The target is the S1 motif domain of small ribosomal subunit protein bS1 from Helicobacter pylori.

Target sequence: TEPVLGVVRQITPFGIFVKFKGIDGLVHYSEISHKGPVNPEKYYKEGDEVYVKAIAYDEEKRRLSLSIK

Starting nanobody, numbered sequentially rather than by an antibody scheme: QVQLQESGGGLVQAGDSLRLSCAASGRTSGLIEMGWFRQAPGKEREFVAGIEWSSGRTHYADFVKGRFTISRDNVKNTVYLQMNSLKPEDTAVYYCAALLDTYRGGTWVPLDYWGQGTQVTVSS

Structure prediction before any mutation:
């Protein structure tokens, strides 16, 4: 799947909340860099545009699990 | 609301071990992950270890290098950090943090919660 452009809506110590195409998604801190866990607060601000890939969908939560790496 | 209570900090010598605990209480449904962060004087808070709540998958900062182990008790909503081979550079206030999902307005909203911290001091 091709990466798609999303917008950072919320930053937490455990990851970033991203919206794209009207869908909410979470990028876990382990999915930001191939080098391992990173501090999302050092890398992102609300409103940042990021390219993401969907890796799973949680139907109960209607939320995607996303990856930047 | 969720309250996080750390315990287990203290003063030890280099090479010693400590075990930190953090219990989550209050409205704990929707718990996504718990983890440990630390902050030494004059430094920024940094990630130590995390455990994804449903899967049990663990994550560690590079500086841990196998010395620390995070684990959990699902029933007690408690996370542990076993810290072995402690070094003076591990001296810091250790904070427990949790990410919880709350269902609001037809969607899930993640919120983070923090404990007050427990001091770990490692003397040479």
């Amino acid at each position: 799947t091709e990466p798609v452009l999303g917008v950072v809506r919320q930053i937490t110590p455990f990851g970033i909340f991203v919206k794209f195409k009207g869908i909410d998604g979470l990028v876990h801190y382990s999915e930001i860099s191939h080098k391992g866990p990173v501090n999302p607060e050092k890398y992102y601000k609300e409103g940042d545009e990021v390219y993401v890939k969907a890796i799973a969908y949680d139907e109960e939560k209607r939320r995607l699990s996303l990856s930047i790496k | 609301q969720v309250q996080l209570q750390e315990s287990g900090g203290g003063l030890v010598q280099a090479g010693d071990s400590l075990r930190l605990s953090c219990a989550a209480s209050g409205r704990t449904s929707g718990l996504i992950e718990m983890g440990w962060f630390r902050q030494a004087p004059g430094k920024e808070r940094e990630f130590v270890a995390g455990i994804e709540w449903s899967s049990g998958r663990t994550h560690y900062a590079d500086f841990v290098k196998g010395r620390f182990t995070i684990s959990r008790d699902n029933v007690k909503n408690t996370v542990y950090l076993q810290m072995n081979s402690l070094k003076p550079e591990d001296t810091a206030v250790y904070y427990c943090a949790a990410l919880l999902d709350t269902y609001r307005g037809g969607t899930w909203v993640p919120l983070d919660y923090w404990g007050q911290g427990t001091q770990v001091t490692v003397s040479s």

Every structure and binding outcome here comes from computation, and none has been measured.

One would expect the Asp101Tyr variant to bind the target far more weakly than the starting design. Asp101, in the binder's CDR3, forms salt bridges with target Lys61 and Arg63, whereas tyrosine only grazes Phe17 and Arg63. The pose shifts, and binder Glu33 and His59 lose hold of target Tyr29. Losing the negative charge beside two basic residues is the likely cause, perhaps compounded by the ring's bulk.

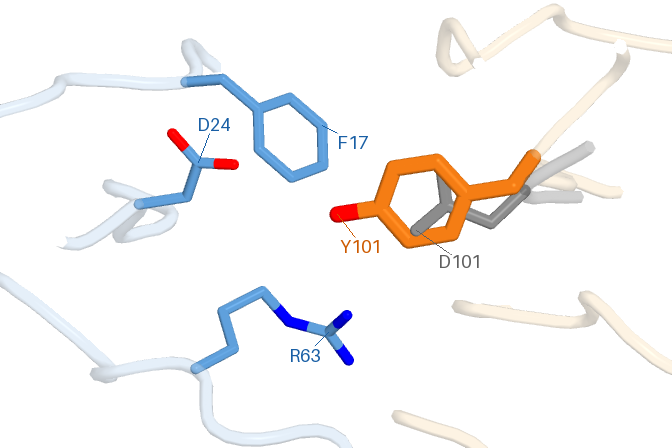
Asp101Tyr near target Phe17, Asp24 and Arg63, with the old binder laid onto the new pose, the old side chain gray, the new one orange and target residues blue. Dashes in these pictures mark polar contacts in a single prediction; only those that persist from model to model count as bonds in the text.

Next to the starting design, the Asp112Leu variant is predicted to bind better. This CDR3 aspartate lies against target Pro13, and leucine keeps that contact while also reaching Phe14. These nonpolar loop residues offer a carboxylate no charged partner, so a hydrocarbon side chain plausibly suits them better. The variant becomes the best design so far.

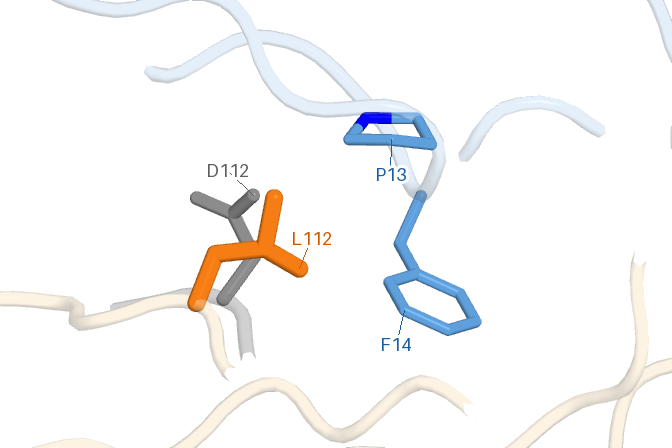
Asp112Leu with target Pro13 and Phe14.

The modelled outcome of Arg57Asn for engagement of the target is essentially no change. Arg57, in CDR2, only brushes target Glu31, and the shorter asparagine makes no lasting contact. Despite the opposite charges, that encounter seems to contribute little. Arg57 stays.

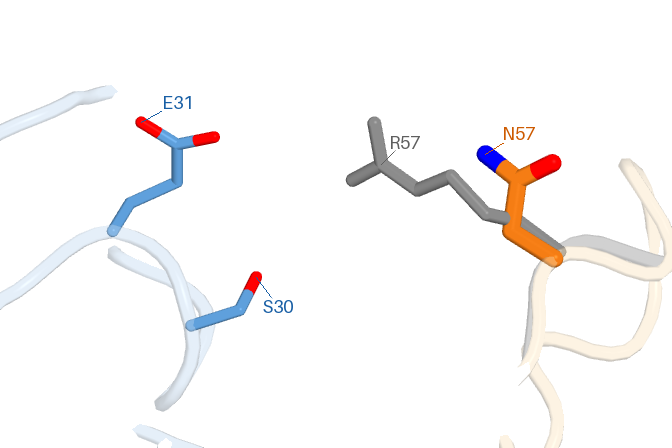
Arg57Asn near target Ser30 and Glu31.

Arg57Phe likely leaves complex formation about as it is in the best design so far. The aromatic ring gives up the faint contact with target Glu31 and finds no steady replacement. A hydrophobic group presumably needs a surface to cover before it can help, and the mutation is not kept.

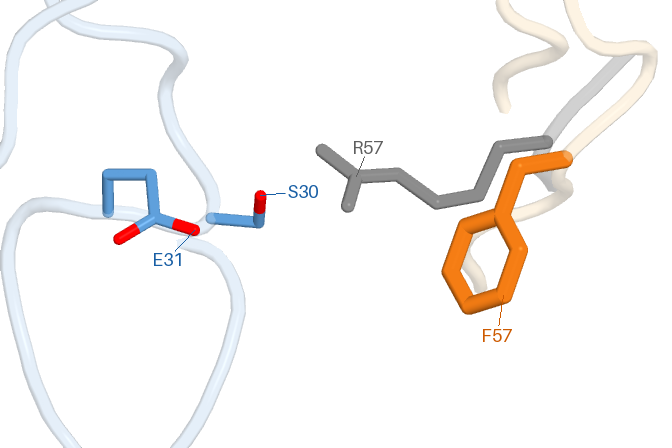
Arg57Phe near target Ser30 and Glu31.

Leu99Arg leaves the nanobody a weaker predicted binder than the best design so far. Leu99, in CDR3, rests against target Thr12, Phe14 and Phe17. Arginine retains only Phe14 and brings its positive charge close to target Arg63. Binder Glu33 also loses its hydrogen bond to Tyr29. Repulsion and poorer nonpolar contact probably outweigh the gains elsewhere, which include a hydrogen bond from binder Thr107 to target Asp24.

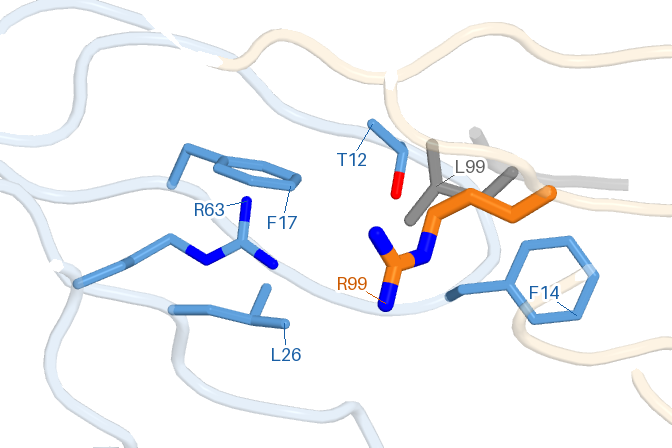
Leu99Arg with target Thr12, Phe14, Phe17, Leu26 and Arg63.

One would expect Ala98Leu to bind about as tightly as the best design so far. At this CDR3 position both side chains merely skim target Phe14, so the added bulk buys no real contact. Elsewhere, binder His59 gains target Ser30 while binder Arg45 loses a salt bridge to target Glu41. Ala98 is retained.

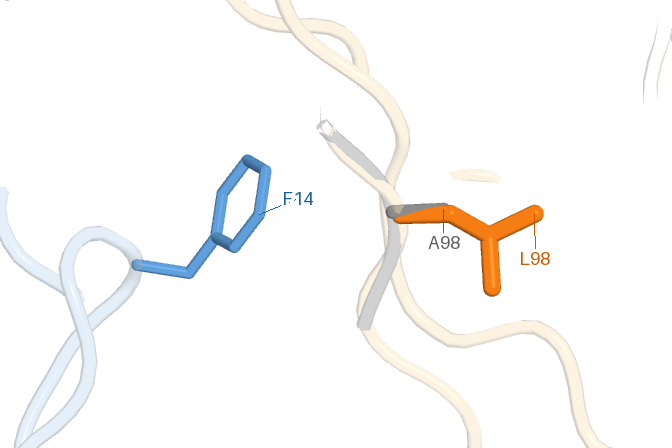
Ala98Leu beside target Phe14.

Next to the best design so far, the Pro110Ala variant binds better in the prediction. Like the proline, alanine at this CDR3 position touches target Phe17 and makes a backbone hydrogen bond to Gln10. The gains lie nearby: binder Asp101 now meets Phe17, and binder Thr107 hydrogen-bonds to target Lys19 and Asp24. Removing the proline ring may let the loop settle more closely against the target's strands. The best design so far now carries Asp112Leu + Pro110Ala.

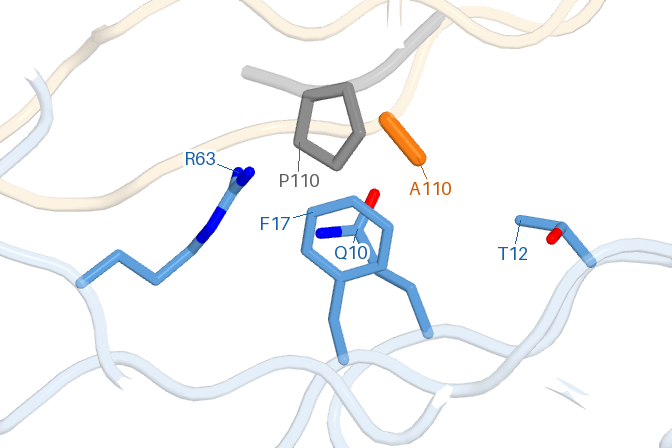
Pro110Ala with target Gln10, Thr12, Phe17 and Arg63.

The computed outcome of Thr107Lys is a loss in engagement relative to that double mutant. Threonine in CDR3 hydrogen-bonds to both target Lys19 and Asp24, but lysine makes only glancing contact with Asp24. Binder Asp101 and Trp108 lose contacts too. A short hydroxyl side chain can serve both a basic and an acidic neighbor, while a long cation is probably unwelcome so near Lys19.

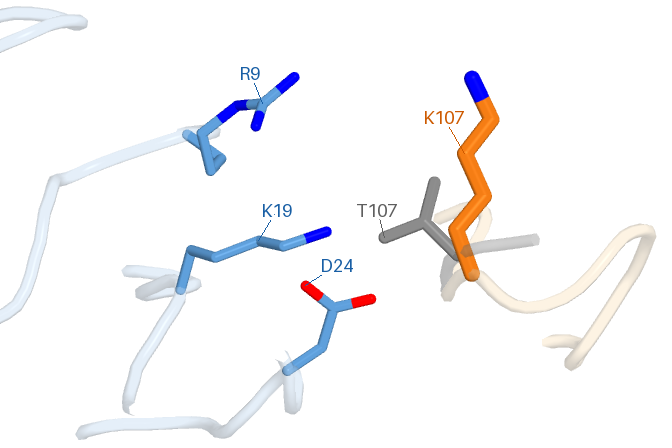
Thr107Lys with target Arg9, Lys19 and Asp24.

Arg57Val likely leaves complex formation much the same as in the best design so far. Here the CDR2 arginine just brushes target Ser30, and valine has no consistent partner. With polar, aromatic and aliphatic replacements all making little difference, position 57 appears peripheral, and it remains arginine.

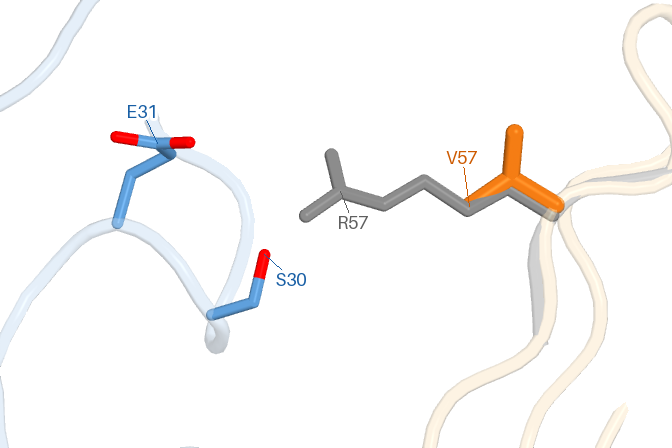
Arg57Val near target Ser30 and Glu31.

Leu99Gln leaves the nanobody, by prediction, about as good a binder as the best design so far. Glutamine preserves leucine's contacts with target Thr12 and Phe14 and adds a hydrogen bond to Thr12. That bond may offset losses elsewhere in CDR3, where Asp101 eases away from target Phe17 and Lys61, and Trp108 loses its backbone hydrogen bond to Gln10. The site evidently tolerates a neutral polar group, but Leu99 stays.

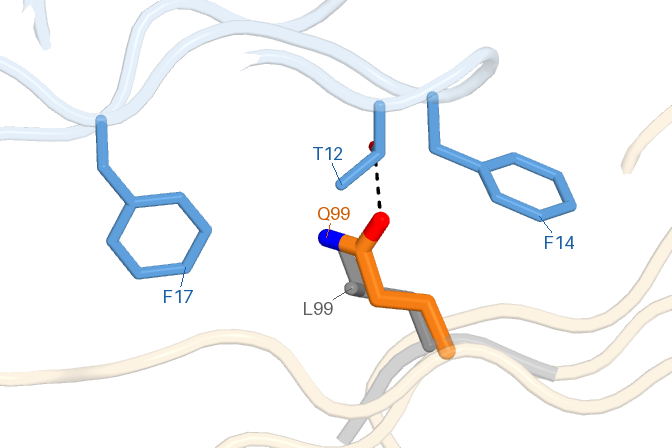
Leu99Gln with target Thr12, Phe14 and Phe17.

One would expect the Trp108Tyr variant to bind roughly as tightly as the best design so far. Tyrosine reproduces this CDR3 tryptophan's contacts with target Phe17, Asp24, Lys61 and Arg63, along with its hydrogen bond to the Lys61 backbone. The residue's own backbone still bonds to Gln10 and Asp24. Either aromatic ring with a hydrogen-bond donor seems adequate, and Trp108 is kept.

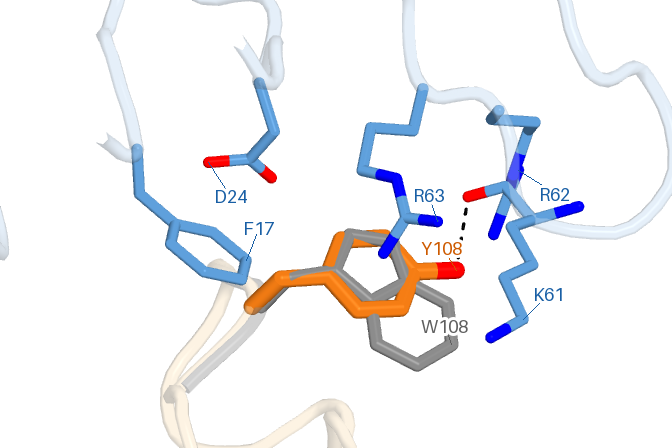
Trp108Tyr with target Phe17, Asp24, Lys61, Arg62 and Arg63.

Next to the best design so far, Leu99Ser is predicted to bind worse. Serine still touches target Phe14 but no longer reaches Thr12. Binder Asp101 and Trp108 lose the same contacts as with glutamine, this time with no new hydrogen bond in return. The comparison suggests that serine is too short for the site.

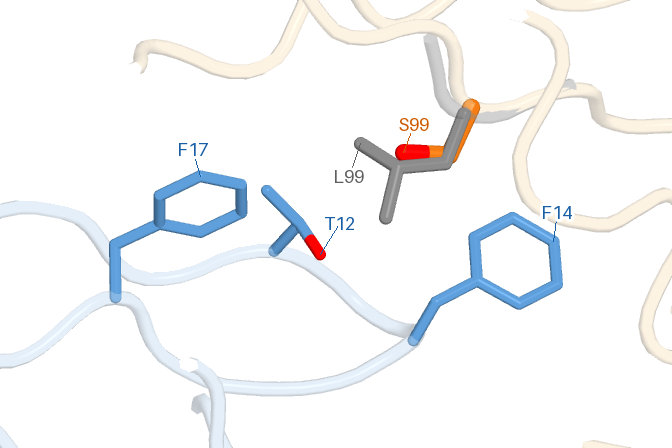
Leu99Ser with target Thr12, Phe14 and Phe17.

For Glu52Ile, the modelled outcome is poorer engagement than with the best design so far. Both side chains at this CDR2 position lie against target His28. Binder His59 gains contacts with target Ser30 and Pro37, while binder Trp108 loses Phe17 and its backbone hydrogen bond to Gln10. Glutamate may be the better neighbor for a polar histidine, though the local contacts do not establish why.

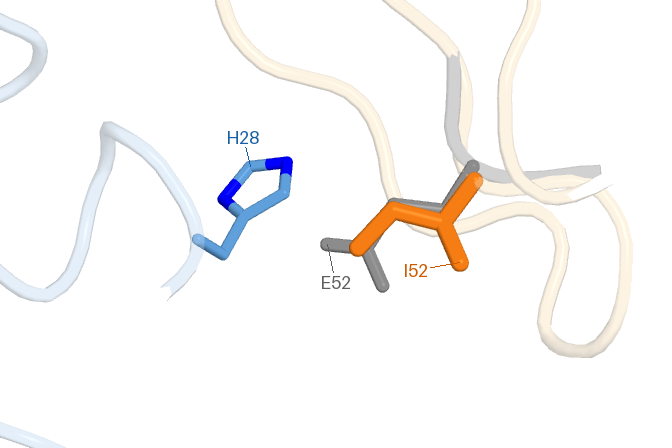
Glu52Ile beside target His28.

Ala110Thr likely disfavors complex formation strongly, compared with the best design so far. Threonine keeps the contact with target Phe17 but loses the backbone hydrogen bond to Gln10. The gains that came with alanine also vanish: binder Asp101 leaves Phe17, and Thr107 releases Lys19 and Asp24. A side chain branched right next to the backbone may keep this stretch of CDR3 from seating properly.

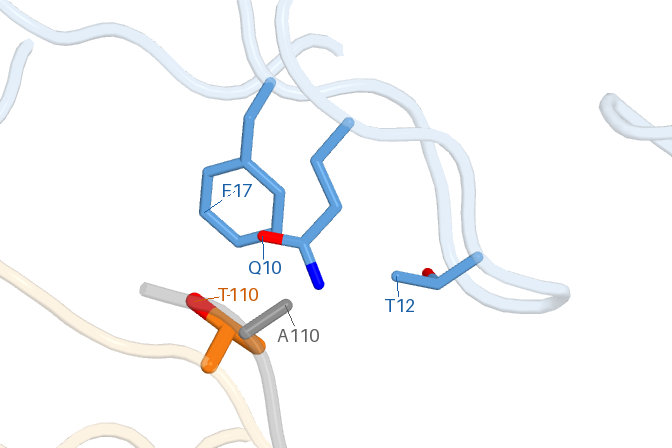
Ala110Thr with target Gln10, Thr12 and Phe17.

Asp101Ile leaves the nanobody a weaker binder than the best design so far, according to the model. Isoleucine lies against target Phe17 and Arg63 but cannot form the salt bridges to Lys61 and Arg63, and binder Trp108 slips off Phe17. As with tyrosine, nonpolar contact appears to be a poor substitute for the charge.

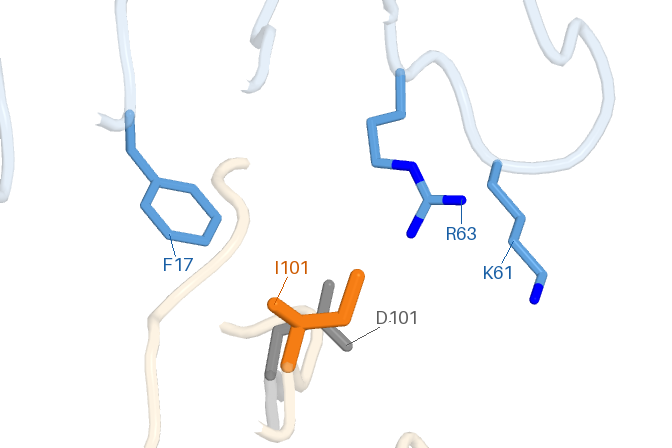
Asp101Ile with target Phe17, Lys61 and Arg63.

One would expect Leu99Ile to bind more weakly than the best design so far. The isomer touches the same target residues, Thr12 and Phe14, yet binder Trp108 loses its contact with Arg63 and its backbone hydrogen bond to Gln10. Branching closer to the backbone may disturb CDR3. Since glutamine is tolerated and isoleucine is not, shape seems to matter more here than hydrophobicity alone.

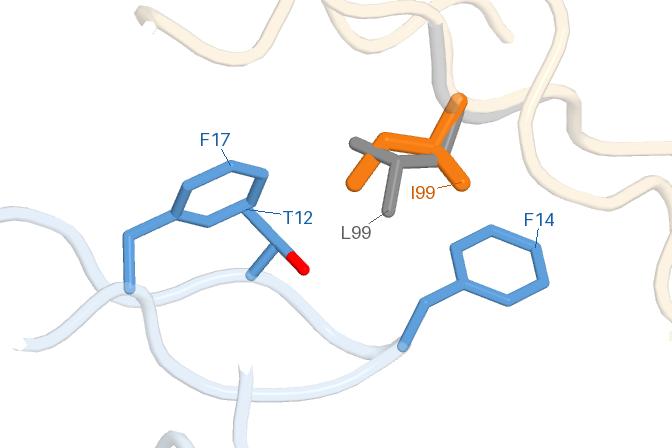
Leu99Ile with target Thr12, Phe14 and Phe17.

Next to the best design so far, the Gly35Val variant is computed to bind far worse. Gly35, in CDR1, is only just in contact with target Phe14, while valine presses against both Phe14 and Tyr29. In exchange, binder Phe37 loses Phe14, binder Glu52 loses His28, and the salt bridge from binder Glu44 to target Lys42 breaks. The space left by glycine probably lets the target's aromatic rings sit close.

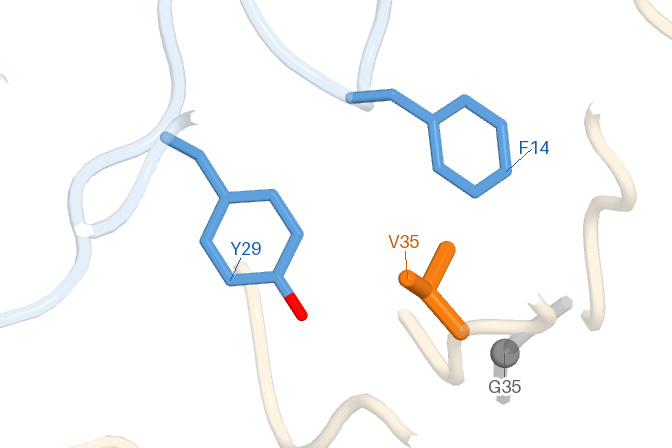
Gly35Val with target Phe14 and Tyr29.

The predicted outcome of Asp101Glu is no appreciable change from the best design so far. Glutamate gives up the contact with target Phe17 but keeps the salt bridges to Lys61 and Arg63. Set beside the tyrosine and isoleucine variants, this points to charge as the requirement, with some latitude in length. Asp101 stays.

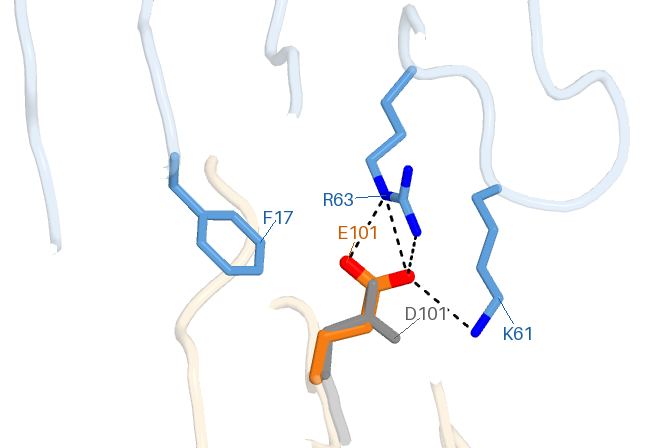
Asp101Glu with target Phe17, Lys61 and Arg63.

Gly35Phe likely disfavors complex formation relative to the best design so far. The ring meets target Tyr29, but binder Glu33 and Phe37 both lose Phe14, and the Glu44 salt bridge to target Lys42 breaks again. New contacts made by binder His59, Trp108 and Ala110 do not appear to compensate. The penalty is milder than with valine, so it does not simply track size, but both side chains seem to displace useful contacts.

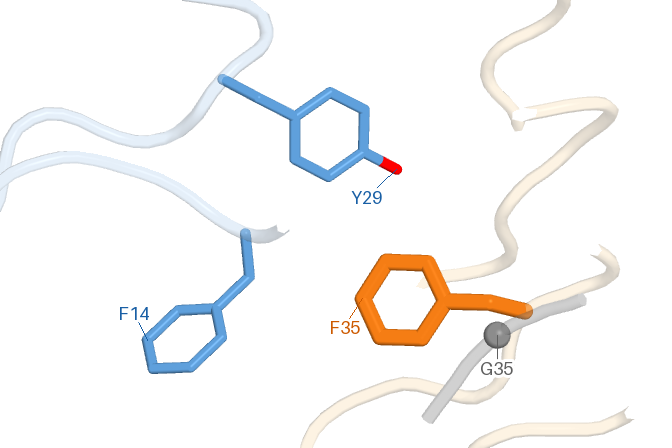
Gly35Phe with target Phe14 and Tyr29.

The best design overall is Pro110Ala + Asp112Leu, which has a confidently modelled interface and is predicted to bind far better than the starting nanobody.

Final sequence: QVQLQESGGGLVQAGDSLRLSCAASGRTSGLIEMGWFRQAPGKEREFVAGIEWSSGRTHYADFVKGRFTISRDNVKNTVYLQMNSLKPEDTAVYYCAALLDTYRGGTWVALLYWGQGTQVTVSS

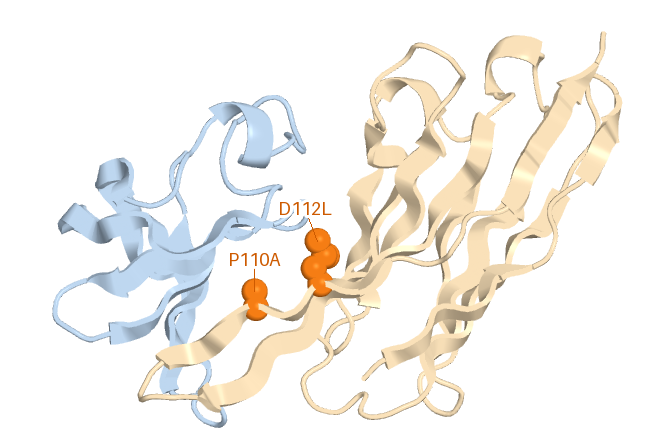
The final complex, with the target pale blue, the binder pale orange and the side chains that differ from the start as orange spheres.

The predictions favor a binder that covers the target's Pro13 and Phe14 with nonpolar side chains, supplied here by Phe37, Ala97, Leu99, Leu112 and Trp114. Leucine does better than aspartate at binder position 112. Position 99 suits an uncharged side chain of medium length, leucine or glutamine, rather than serine, isoleucine or arginine. Position 35 is best left as glycine, apparently to make room for target Phe14 and Tyr29.

Around target Phe17, the models favor a closely seated CDR3 with specific polar partners. That means aspartate or glutamate at binder position 101 for target Lys61 and Arg63, threonine at 107 for Lys19 and Asp24, and tryptophan or tyrosine at 108. Position 110 does best with a small alanine that preserves the backbone hydrogen bond to target Gln10.

Target His28 and Tyr29 are held by binder Glu33, Phe47, Glu52 and His59, and target Lys42 pairs with binder Glu44. Of these binder residues only Glu52 has been varied, and it does better than isoleucine. The replacements tried at positions 57 and 98 make little difference. The predictions argue against removing the acid at 101, placing positive charge near target Arg63 or Lys19, putting threonine at 110, and filling the space at 35, even when the new side chain makes contacts of its own.